Notes on redesigning an antibody Fv against an ArsR-type HTH domain

The target was an HTH arsR-type domain-containing protein from the Parcubacteria group. Proteins of this family are typically DNA-binding transcriptional regulators. The binder was an antibody Fv, and its VH supplied nearly all of the contacts. The site posed a mixed chemical problem. One target helix offered greasy residues (P77, L81, L85) interspersed with acids (E78, E82). Beside it lay strand residues including I63, R67 and I74, and the flexible end at M1 and R2. A binder therefore had to bury greasy surface while answering charges of both signs.

Target sequence: MRFDSPEADLIFTALGNKTRRRILQRLSQKPARSISELARAFGISNTAASNQIKILEQAELVIRSQRGKYNHVILAPERTLEILLAIASQFS

Starting VH and VL, the first baseline: VH: QVQLRESGPGLVKPSQTLSLTCTVSGDSVNSIMHLWNWIRQRPGRGLEWIGYIYHTGDFLYNPSLRSRIAISLETAKNQLSLRLSSVSAADTAIYYCARMRVLKIGSTFAKLFDFWGQGTLVTVSS VL: DIQMTQSPSSLSASVGDRVTITCRASHNIDSRLNWYQQKPGKAPKLLIYAASNLHSGVPSRFSGSGSRTDFTLTISSLQPEDFAAYYCQQYYSTPKTFGQGTRLEIK

A model of the two together, with the target as the first chain:
């Protein structure tokens, strides 16, 4: 991932908002069962939560993953590994 | 040396739940660097990816099967599991567990299945 | 879903021959394609990742090329142990998908 790429622009845009960073930190603990769960956790409307999740999805930081009756919101594992590897390469 | 080994019943009746376990040695299912997958090979149909799980419990399933799949980790036993509900003859296959590794190649990434279990045949029959 | 189509479906060749197997993706996958070898009764084994990178321990007679939608696996001088099925696999998008396979038989 190049820092001056369109892909990196989406990631930096997604990370540039305090609420979105807090959502990512919450998701690092466990999946959310729904967007509504996140809306309640952060004291925002369902519409506002949905808009934040769309921005995170565009950067591929978050994905939707169905299990049973719930369409979970989770950290994207493949993007997580890509970011870890990109960061590690800066220090080697 | 990383080794994966599938175990479970070889015969399952239609409409029941298929339940498999993959035991990992030489690596940890709690590794932050790997994703743990199930892949099956149906007679005459080649290989089909079922889904994966990450050490955090985060999962992703093939849309074609996702309503029937549950993948989970048992970190104390260094195992992952697959449950596939409401099986039919179409679910008869050799089931593999596999480790997925991510590699950085310049500015992009490769994602590959570098270690596979031996596979276990599951037959769905009355 | 991105469909992966291999050709030929089966192939007979002699020891020493140069063998070429092709894989076509239904969508542009850049170079996000792997090749696997599967011997009878065994699990698949990784040969090539990211279209052209040889996996550790794989003999140098194996090579991969291609990008976007058209990919090739080449065996430069066929050996008796190369009798197997070969599968391409894309990791561009979910779900990860495999080609239907190419069976290589020795004459």
């Amino acid at each position: 991932m190049r820092f001056d790429s369109p892909e990196a622009d989406l990631i930096f845009t997604a990370l540039g908002n305090k609420t979105r960073r807090r959502i990512l930190q919450r998701l690092s603990q466990k999946p959310a069962r729904s967007i509504s769960e996140l809306a309640r956790a952060f004291g925002i409307s369902n519409t506002a939560a949905s808009n934040q999740i769309k921005i995170l999805e565009q950067a591929e930081l978050v994905i939707r993953s169905q299990r049973g009756k719930y369409n979970h919101v989770i950290l994207a594992p493949e993007r997580t590994l890509e970011i870890l590897l990109a960061i590690a390469s800066q220090f080697s | 040396q990383v080794q994966l080994r599938e175990s479970g019943p070889g015969l399952v009746k239609p409409s029941q739940t298929l339940s498999l376990t993959c035991t990992v040695s030489g690596d940890s299912v709690n590794s932050i660097m790997h994703l743990w997958n199930w892949i099956r090979q149906r007679p005459g149909r080649g290989l089909e990816w079922i889904g994966y799980i990450y050490h955090t419990g985060d999962f992703l399933y093939n849309p074609s099967l996702r309503s029937r799949i549950a993948i989970s980790l048992e970190t104390a036993k260094n195992q992952l599991s697959l449950r596939l509900s409401s099986v039919s003859a179409a679910d008869t296959a050799i089931y593999y567990c596999a480790r997925m590794r991510v590699l950085k190649i310049g500015s992009t990434f490769a994602k590959l299945f570098d270690f596979w279990g031996q596979g276990t045949l599951v037959t769905v029959s009355s | 879903d991105i469909q992966m189509t291999q050709s030929p479906s089966s192939l007979s060749a002699s020891v020493g021959d140069r063998v070429t197997i092709t894989c076509r993706a239904s969508h542009n996958i850049d170079s996000r394609l792997n090749w696997y070898q599967q011997k009878p009764g065994k699990a698949p084994k990784l040969l090539i990742y990211a279209a052209s990178n040889l996996h550790s321990g794989v003999p140098s007679r194996f090579s991969g090329s291609g990008s976007r939608t058209d990919f090739t696996l080449t065996i430069s001088s066929l050996q008796p142990e190369d009798f197997a099925a070969y599968y391409c696999q894309q990791y561009y998008s979910t779900p990860k998908t495999f080609g239907q396979g190419t069976r290589l038989e020795i004459k």

Residues were numbered sequentially along each chain. All structures and outcomes here were computed, not measured, so whether any of these designs binds is unknown. Each variant was compared with the baseline of the moment.

1. The first variant carried two replacements in CDR-H2 of VH, Y52R and Y54E. If tested, it was expected to fall far behind the baseline, which was kept. Y52 had packed on the target's P77 and E78 and hydrogen-bonded to E78; Y54 had packed on P77 and L81. The model gave no trustworthy placement for either new side chain. Y54E probably hurt by putting a charge against greasy P77 and L81, though the pair was not separated.

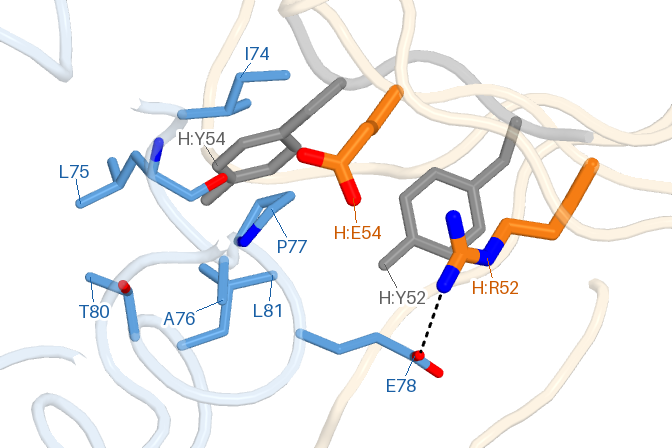
Close-up of VH Y52R and Y54E with target residues including P77, E78 and L81; the old side chains are gray, the new ones orange and the target's residues blue. Throughout, dashed lines are the polar contacts of just the one model drawn; the text goes by what most predictions agree on, which may be fewer bonds.

2. Next came I32L in CDR-H1 and K111R in CDR-H3, both in VH. The binder with these replacements was predicted to underperform the baseline by a wide margin, and neither was adopted. I32 had only grazed the target's L81 and L84, while K111 had formed salt bridges with E78 and E82. The modelled complex was too uncertain to show new contacts. Both replacements were conservative, one greasy for greasy and one positive for positive, so the contacts left the size of the drop unexplained.

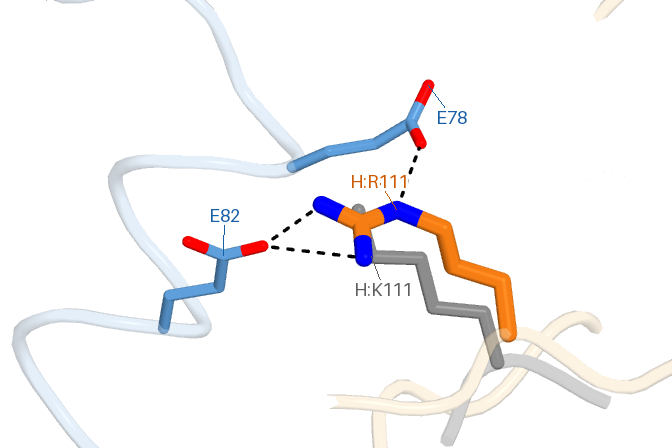
Close-up of VH K111R with the target's E78 and E82.

3. This variant combined D58E and L60E in CDR-H2 of VH. In our computational screen, the pair was predicted to weaken binding greatly, and the baseline stood. D58 had packed on the target's I74, and L60 on I63. Neither glutamate could be placed reliably. D58E kept its charge, whereas L60E exchanged a greasy side chain for a charged one beside a greasy isoleucine, which was the likelier source of trouble.

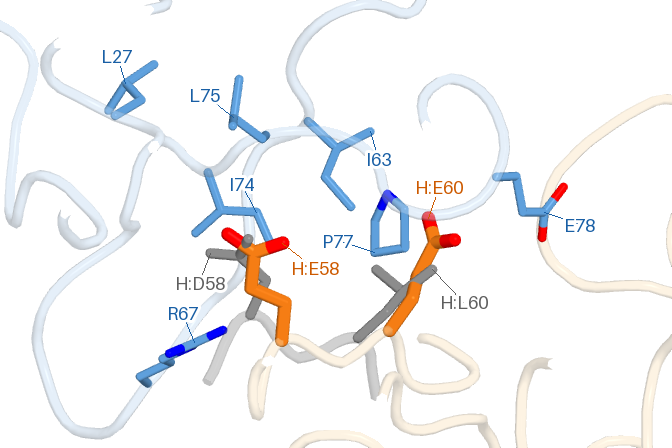
Close-up of VH D58E and L60E with target residues including I63, I74 and L75.

4. Two CDR-H3 positions of VH changed here, through S107A and F109T. If tested, this variant was expected to come out behind the baseline, by a plain margin, so it was set aside. A107 kept the old contacts, a backbone hydrogen bond with the target's M1 and packing on R2. T109 gained a hydrogen bond to E82 but lost F109's packing on L85, and K104 let go of A86. The smaller, more polar threonine probably gave up useful greasy contact.

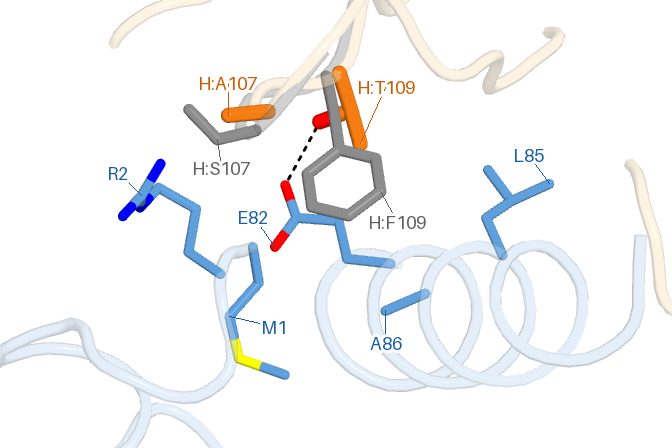
Close-up of VH S107A and F109T with the target's M1, R2, E82, L85 and A86.

5. The replacements were Y52H in CDR-H2 and L103R in CDR-H3, both in VH. The binder carrying them was predicted to trail the baseline badly, and the baseline was retained. Y52 had used its ring against the target's P77 and E78 and had hydrogen-bonded to E78; L103 had merely brushed L85. No dependable new contacts emerged. Histidine's smaller, more polar ring may have suited P77 less well, but L103R also added a charge, and the two effects could not be told apart.

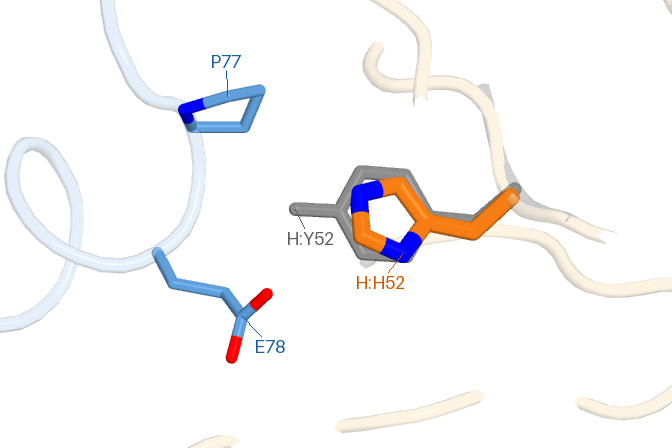
Close-up of VH Y52H, with the variant laid onto the earlier design's pose, near the target's P77 and E78.

6. F109M and K111H altered CDR-H3 of VH together. In our computational screen, they were predicted to weaken binding severely, and neither was taken up. F109 had packed on the target's E82 and L85, and K111 had bridged E78 and E82. The variant's pose was not settled enough to read. Histidine is mostly uncharged at neutral pH, so it was probably a poorer partner for two acids. Charge could not be the whole story, however, since K111R had kept it and also sat in a failing pair.

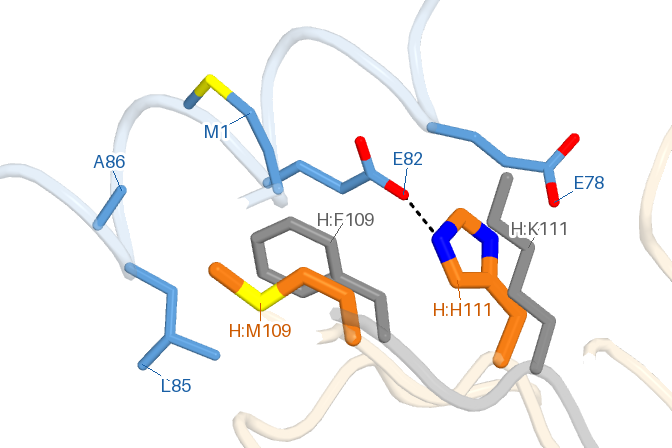
Close-up of VH F109M and K111H with target residues including E78, E82 and L85.

7. F59Y in CDR-H2 was joined to F109L in CDR-H3, again in VH. If tested, the variant was expected to land far behind the baseline, which remained in place. F59 had packed on the target's S65, R67 and H72, with its backbone hydrogen-bonded to S65; F109 had covered E82 and L85. Neither new side chain had a credible modelled position. F109L removed an aromatic ring and F59Y added a polar hydroxyl, but nothing showed which mattered more.

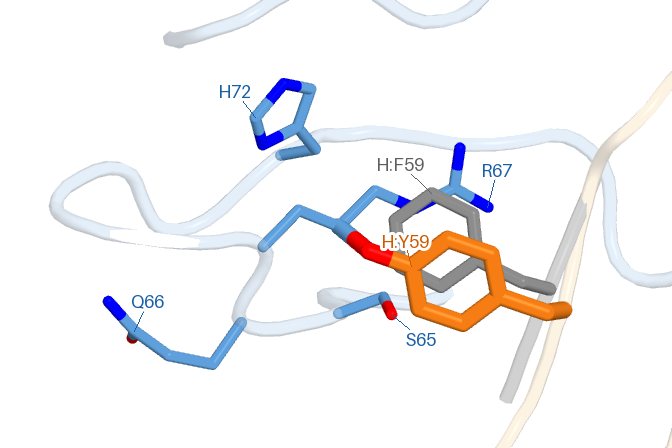
Close-up of VH F59Y with the target's S65, Q66, R67 and H72.

8. M33A in CDR-H1 and Y54W in CDR-H2 were made together in VH. The binder with both was predicted to match the baseline, so neither was carried forward. A33 lost M33's packing on the target's L85 and only grazed L81. W54 kept P77 and L81 and added L75 and T80. T56 newly packed on S28 and D58 hydrogen-bonded to the backbone of L75, while Y61 lost its hydrogen bond to R67. The larger aromatic may have offset the contact lost with the shrunken methionine.

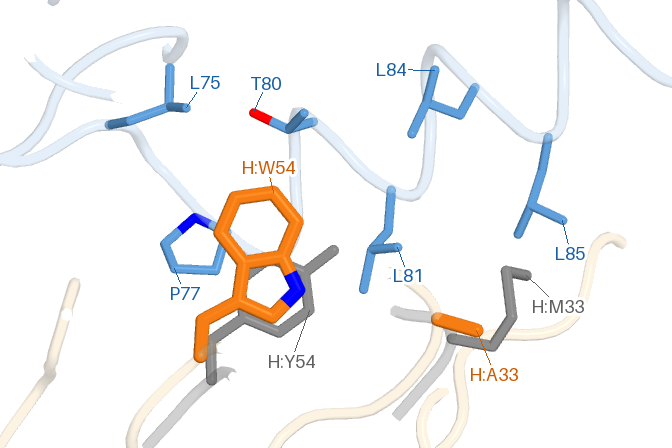
Close-up of VH M33A and Y54W with target residues including L75, P77, L81 and L85.

9. This variant held Y52S and Y54I, both in CDR-H2 of VH. In our computational screen, the pair was predicted to weaken binding by a large amount, and the baseline did not move. The two tyrosines had shared the target's P77, with Y52 also reaching E78 and Y54 reaching L81. The replacements had no clear modelled footing. Both aromatic rings were gone, and serine was much smaller as well, so lost contact surface was the likely cause.

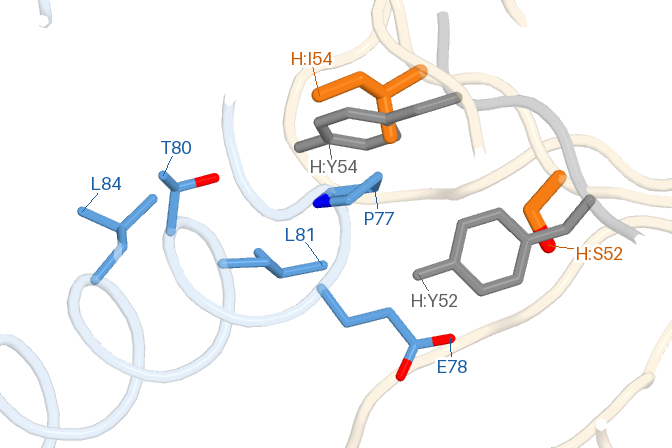
Close-up of VH Y52S and Y54I with target residues including P77, E78 and L81.

10. Y54W returned, now alongside D58S, in CDR-H2 of VH. If tested, this variant was expected to come out far ahead of the baseline, and both replacements were carried forward. W54 spread over the target's L75, P77, T80 and L81. S58 packed on I74 and P77 and hydrogen-bonded to the backbone of L75. T56 gained S28 and F59 gained P31, although Y61 and the backbone of I71 lost hydrogen bonds to R67. Broader aromatic contact probably helped, but Y54W had only drawn level beside M33A, so neither replacement earned sole credit.

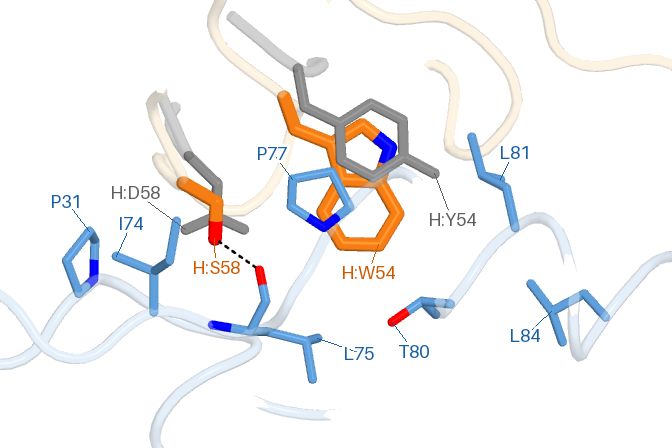
Close-up of VH Y54W and D58S with target residues including I74, L75, P77 and L81.

11. Against this new baseline, G57L in CDR-H2 was tried with F109L in CDR-H3 of VH. The binder with the pair was predicted to underperform the baseline heavily, and both were dropped. L57 made only glancing contact with the target's Q29, K30 and P31. L109 still packed on E82 and L85, but K111 lost its salt bridge with E82. That lost charge pairing may have contributed; the contacts accounted for little else.

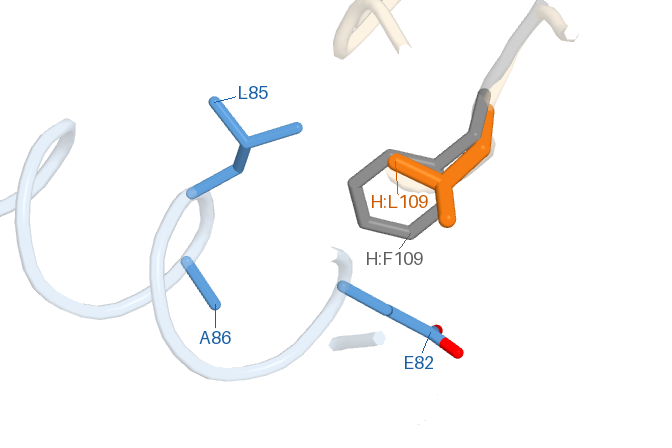
Close-up of VH F109L with the target's E82, L85 and A86.

12. L35Y in CDR-H1 and S58F in CDR-H2 came next in VH. In our computational screen, they were predicted to weaken binding strongly, leaving the baseline unchanged. L35 had packed on the target's P77 and L81; S58 had touched I74 and P77 and hydrogen-bonded to the backbone of L75. The new aromatics could not be positioned with any certainty. Both were much bulkier than the residues they replaced, and crowding was a plausible cause.

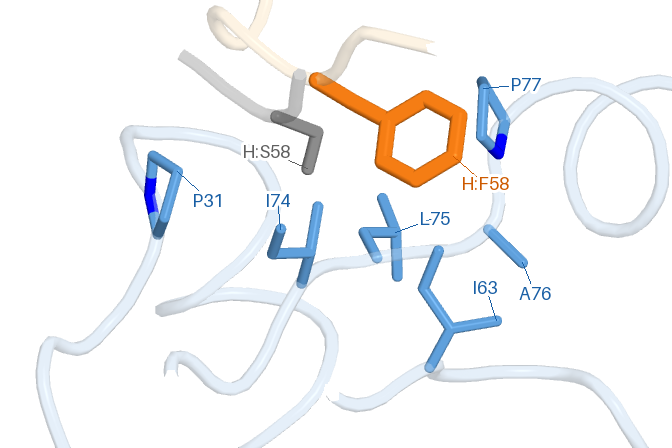
Close-up of VH S58F with target residues including I74, L75 and P77.

13. The VH replacements were I32F in CDR-H1 and Y61K in CDR-H2. If tested, the variant was expected to finish well behind the baseline, which was kept. F32 packed on the target's L84, where I32 had only skimmed L81 and L84, but M33 lost L81. K61 still packed on R67 and gained a hydrogen bond to the backbone of Q66. It also set a positive charge close to positive R67, and that repulsion probably counted against it.

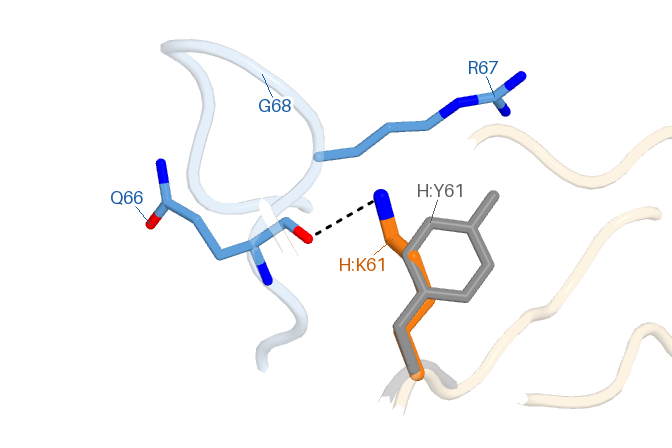
Close-up of VH Y61K with the target's Q66, R67 and G68.

14. W54L in CDR-H2 was combined with S107F in CDR-H3 of VH. The binder with both was predicted to fall far short of the baseline, so W54 and S107 stayed. The modelled pose shifted. L54 kept the target's P77 but lost L75, T80 and L81. F107 packed on M1 and R2, with a backbone hydrogen bond to M1. Elsewhere, M33 lost L81, L35 lost P77, and R66 came close to like-charged R67. Leucine's smaller, non-aromatic side chain probably could not cover what tryptophan had.

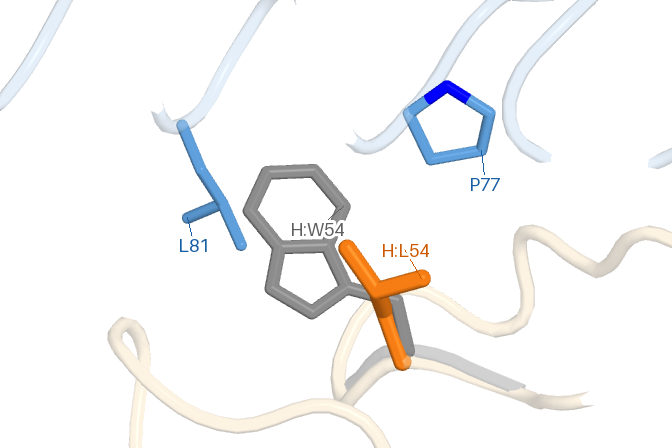
Close-up of VH W54L with the target's P77 and L81, the old binder laid onto the new pose.

15. This variant joined Y52F in CDR-H2 to L103I in CDR-H3, both in VH. In our computational screen, the pair was predicted to weaken binding, plainly though not drastically, and it was not adopted. F52 still packed on the target's P77 and E78 but lost the hydrogen bond to E78 along with tyrosine's hydroxyl. I103 grazed L85 much as L103 had. The missing hydrogen bond was the clearest difference, and so the likelier cause.

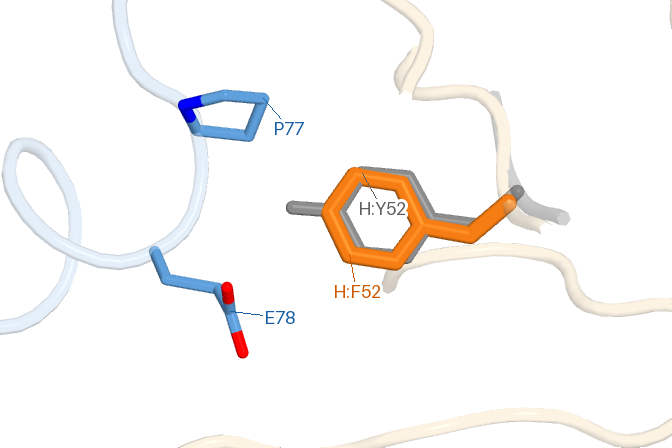
Close-up of VH Y52F with the target's P77 and E78.

16. I32S in CDR-H1 accompanied Y52R in CDR-H2 of VH. If tested, this variant was expected to trail the baseline by a wide margin, and nothing was carried forward. R52 packed on the target's P77 and formed a salt bridge with E78, an apparently sensible match of charges. Yet L35 and W54 both lost L81, S58 lost I74, and S32 barely reached L81. The new salt bridge evidently did not compensate in the model for the lost greasy contact.

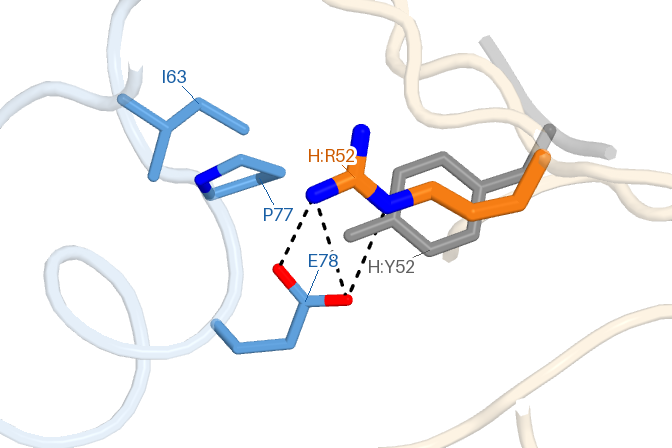
Close-up of VH Y52R with the target's I63, P77 and E78.

17. L35I in CDR-H1 was paired with S107E in CDR-H3 of VH. The binder with both was predicted to outbind the baseline by a clear margin, and both were kept. I35 packed on the target's P77 and L81 just as L35 had. S107 had barely touched M1 in the baseline, whereas E107 made a backbone hydrogen bond with M1 and packed on R2. A negative side chain beside positive R2 was a plausible benefit, but L35I was not tested apart from it.

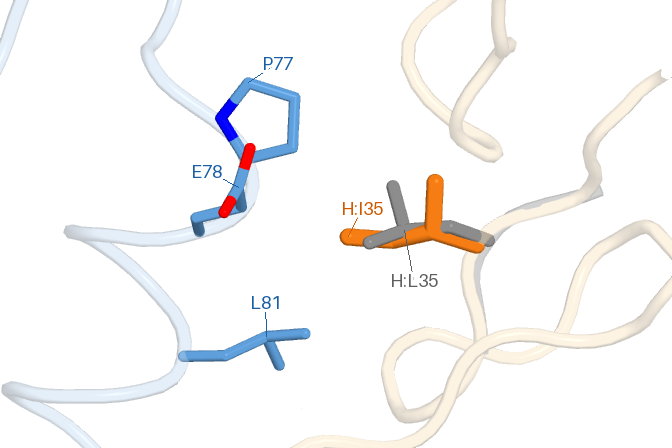
Close-up of VH L35I with the target's P77, E78 and L81.

18. The VH replacements were T56N in CDR-H2 and M100L in CDR-H3. In our computational screen, they were predicted to strengthen binding clearly, and both entered the baseline. T56 had only packed on the target's S28; N56 kept that contact and hydrogen-bonded to the backbone of L27 and S28. L100 packed on E78 as M100 had. I35 gained E78 and F109 gained M1, while Y52 lost E78 and W54 lost L81. Asparagine's polar side chain probably helped, though M100L shared the result.

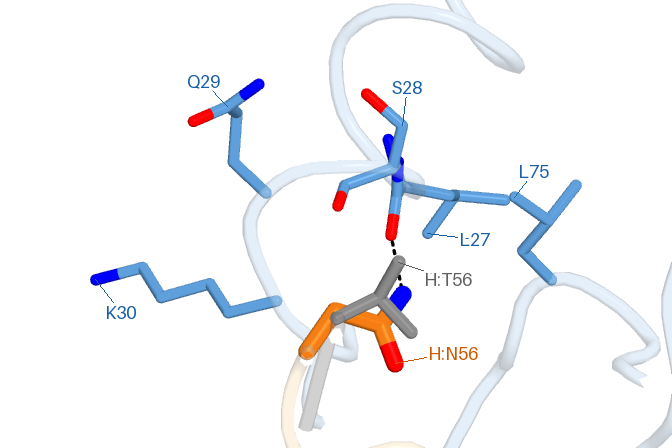
Close-up of VH T56N with target residues including L27, S28 and L75.

The last variant was the overall best, predicted to be far better than the start. It carried L35I, Y54W, T56N, D58S, M100L and S107E in VH, with VL unchanged.

Final VH and VL: VH: QVQLRESGPGLVKPSQTLSLTCTVSGDSVNSIMHIWNWIRQRPGRGLEWIGYIWHNGSFLYNPSLRSRIAISLETAKNQLSLRLSSVSAADTAIYYCARLRVLKIGETFAKLFDFWGQGTLVTVSS VL: DIQMTQSPSSLSASVGDRVTITCRASHNIDSRLNWYQQKPGKAPKLLIYAASNLHSGVPSRFSGSGSRTDFTLTISSLQPEDFAAYYCQQYYSTPKTFGQGTRLEIK

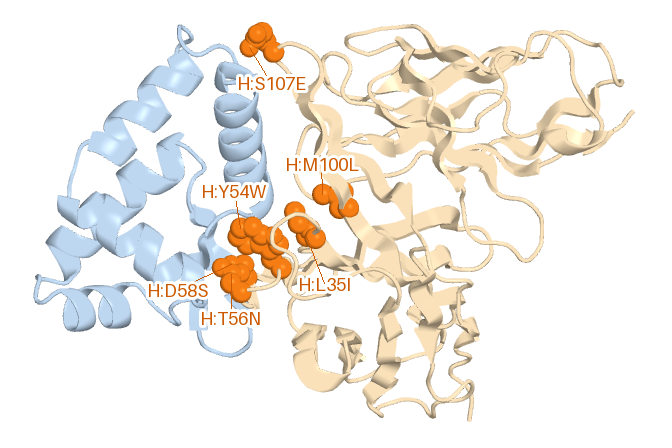
The whole final complex, with the target pale blue, the binder pale orange and the side chains that differ from the start shown as orange spheres.

Taken together, the predictions favored a binder that laid broad, greasy and aromatic surface along the target's P77, L81 and L85 and placed charge only where it was answered. At VH position 54, tryptophan was favored; glutamate, isoleucine and leucine all appeared in failing pairs. Position 52 favored tyrosine over arginine, histidine, serine and phenylalanine, though its hydrogen bond to E78 was not essential, since the final model lacked it. Position 109 favored phenylalanine, as threonine, methionine and leucine all sat in losing variants. Position 35 tolerated isoleucine, but tyrosine was part of a poor pair.

Around the edges, polar groups suited exposed target backbone: N56 toward L27 and S28, and S58 toward L75. Position 58 gave no support to glutamate or phenylalanine. Lysine at 111 was favored facing E78 and E82, and VL K96 added a second salt bridge to E78. Glutamate at 107 looked suitable beside R2. The predictions advised against a positive charge at 61, near R67, and a negative one at 60, near I63. Because every variant changed two positions at once, these preferences remain provisional, and single replacements would be the natural way to separate them.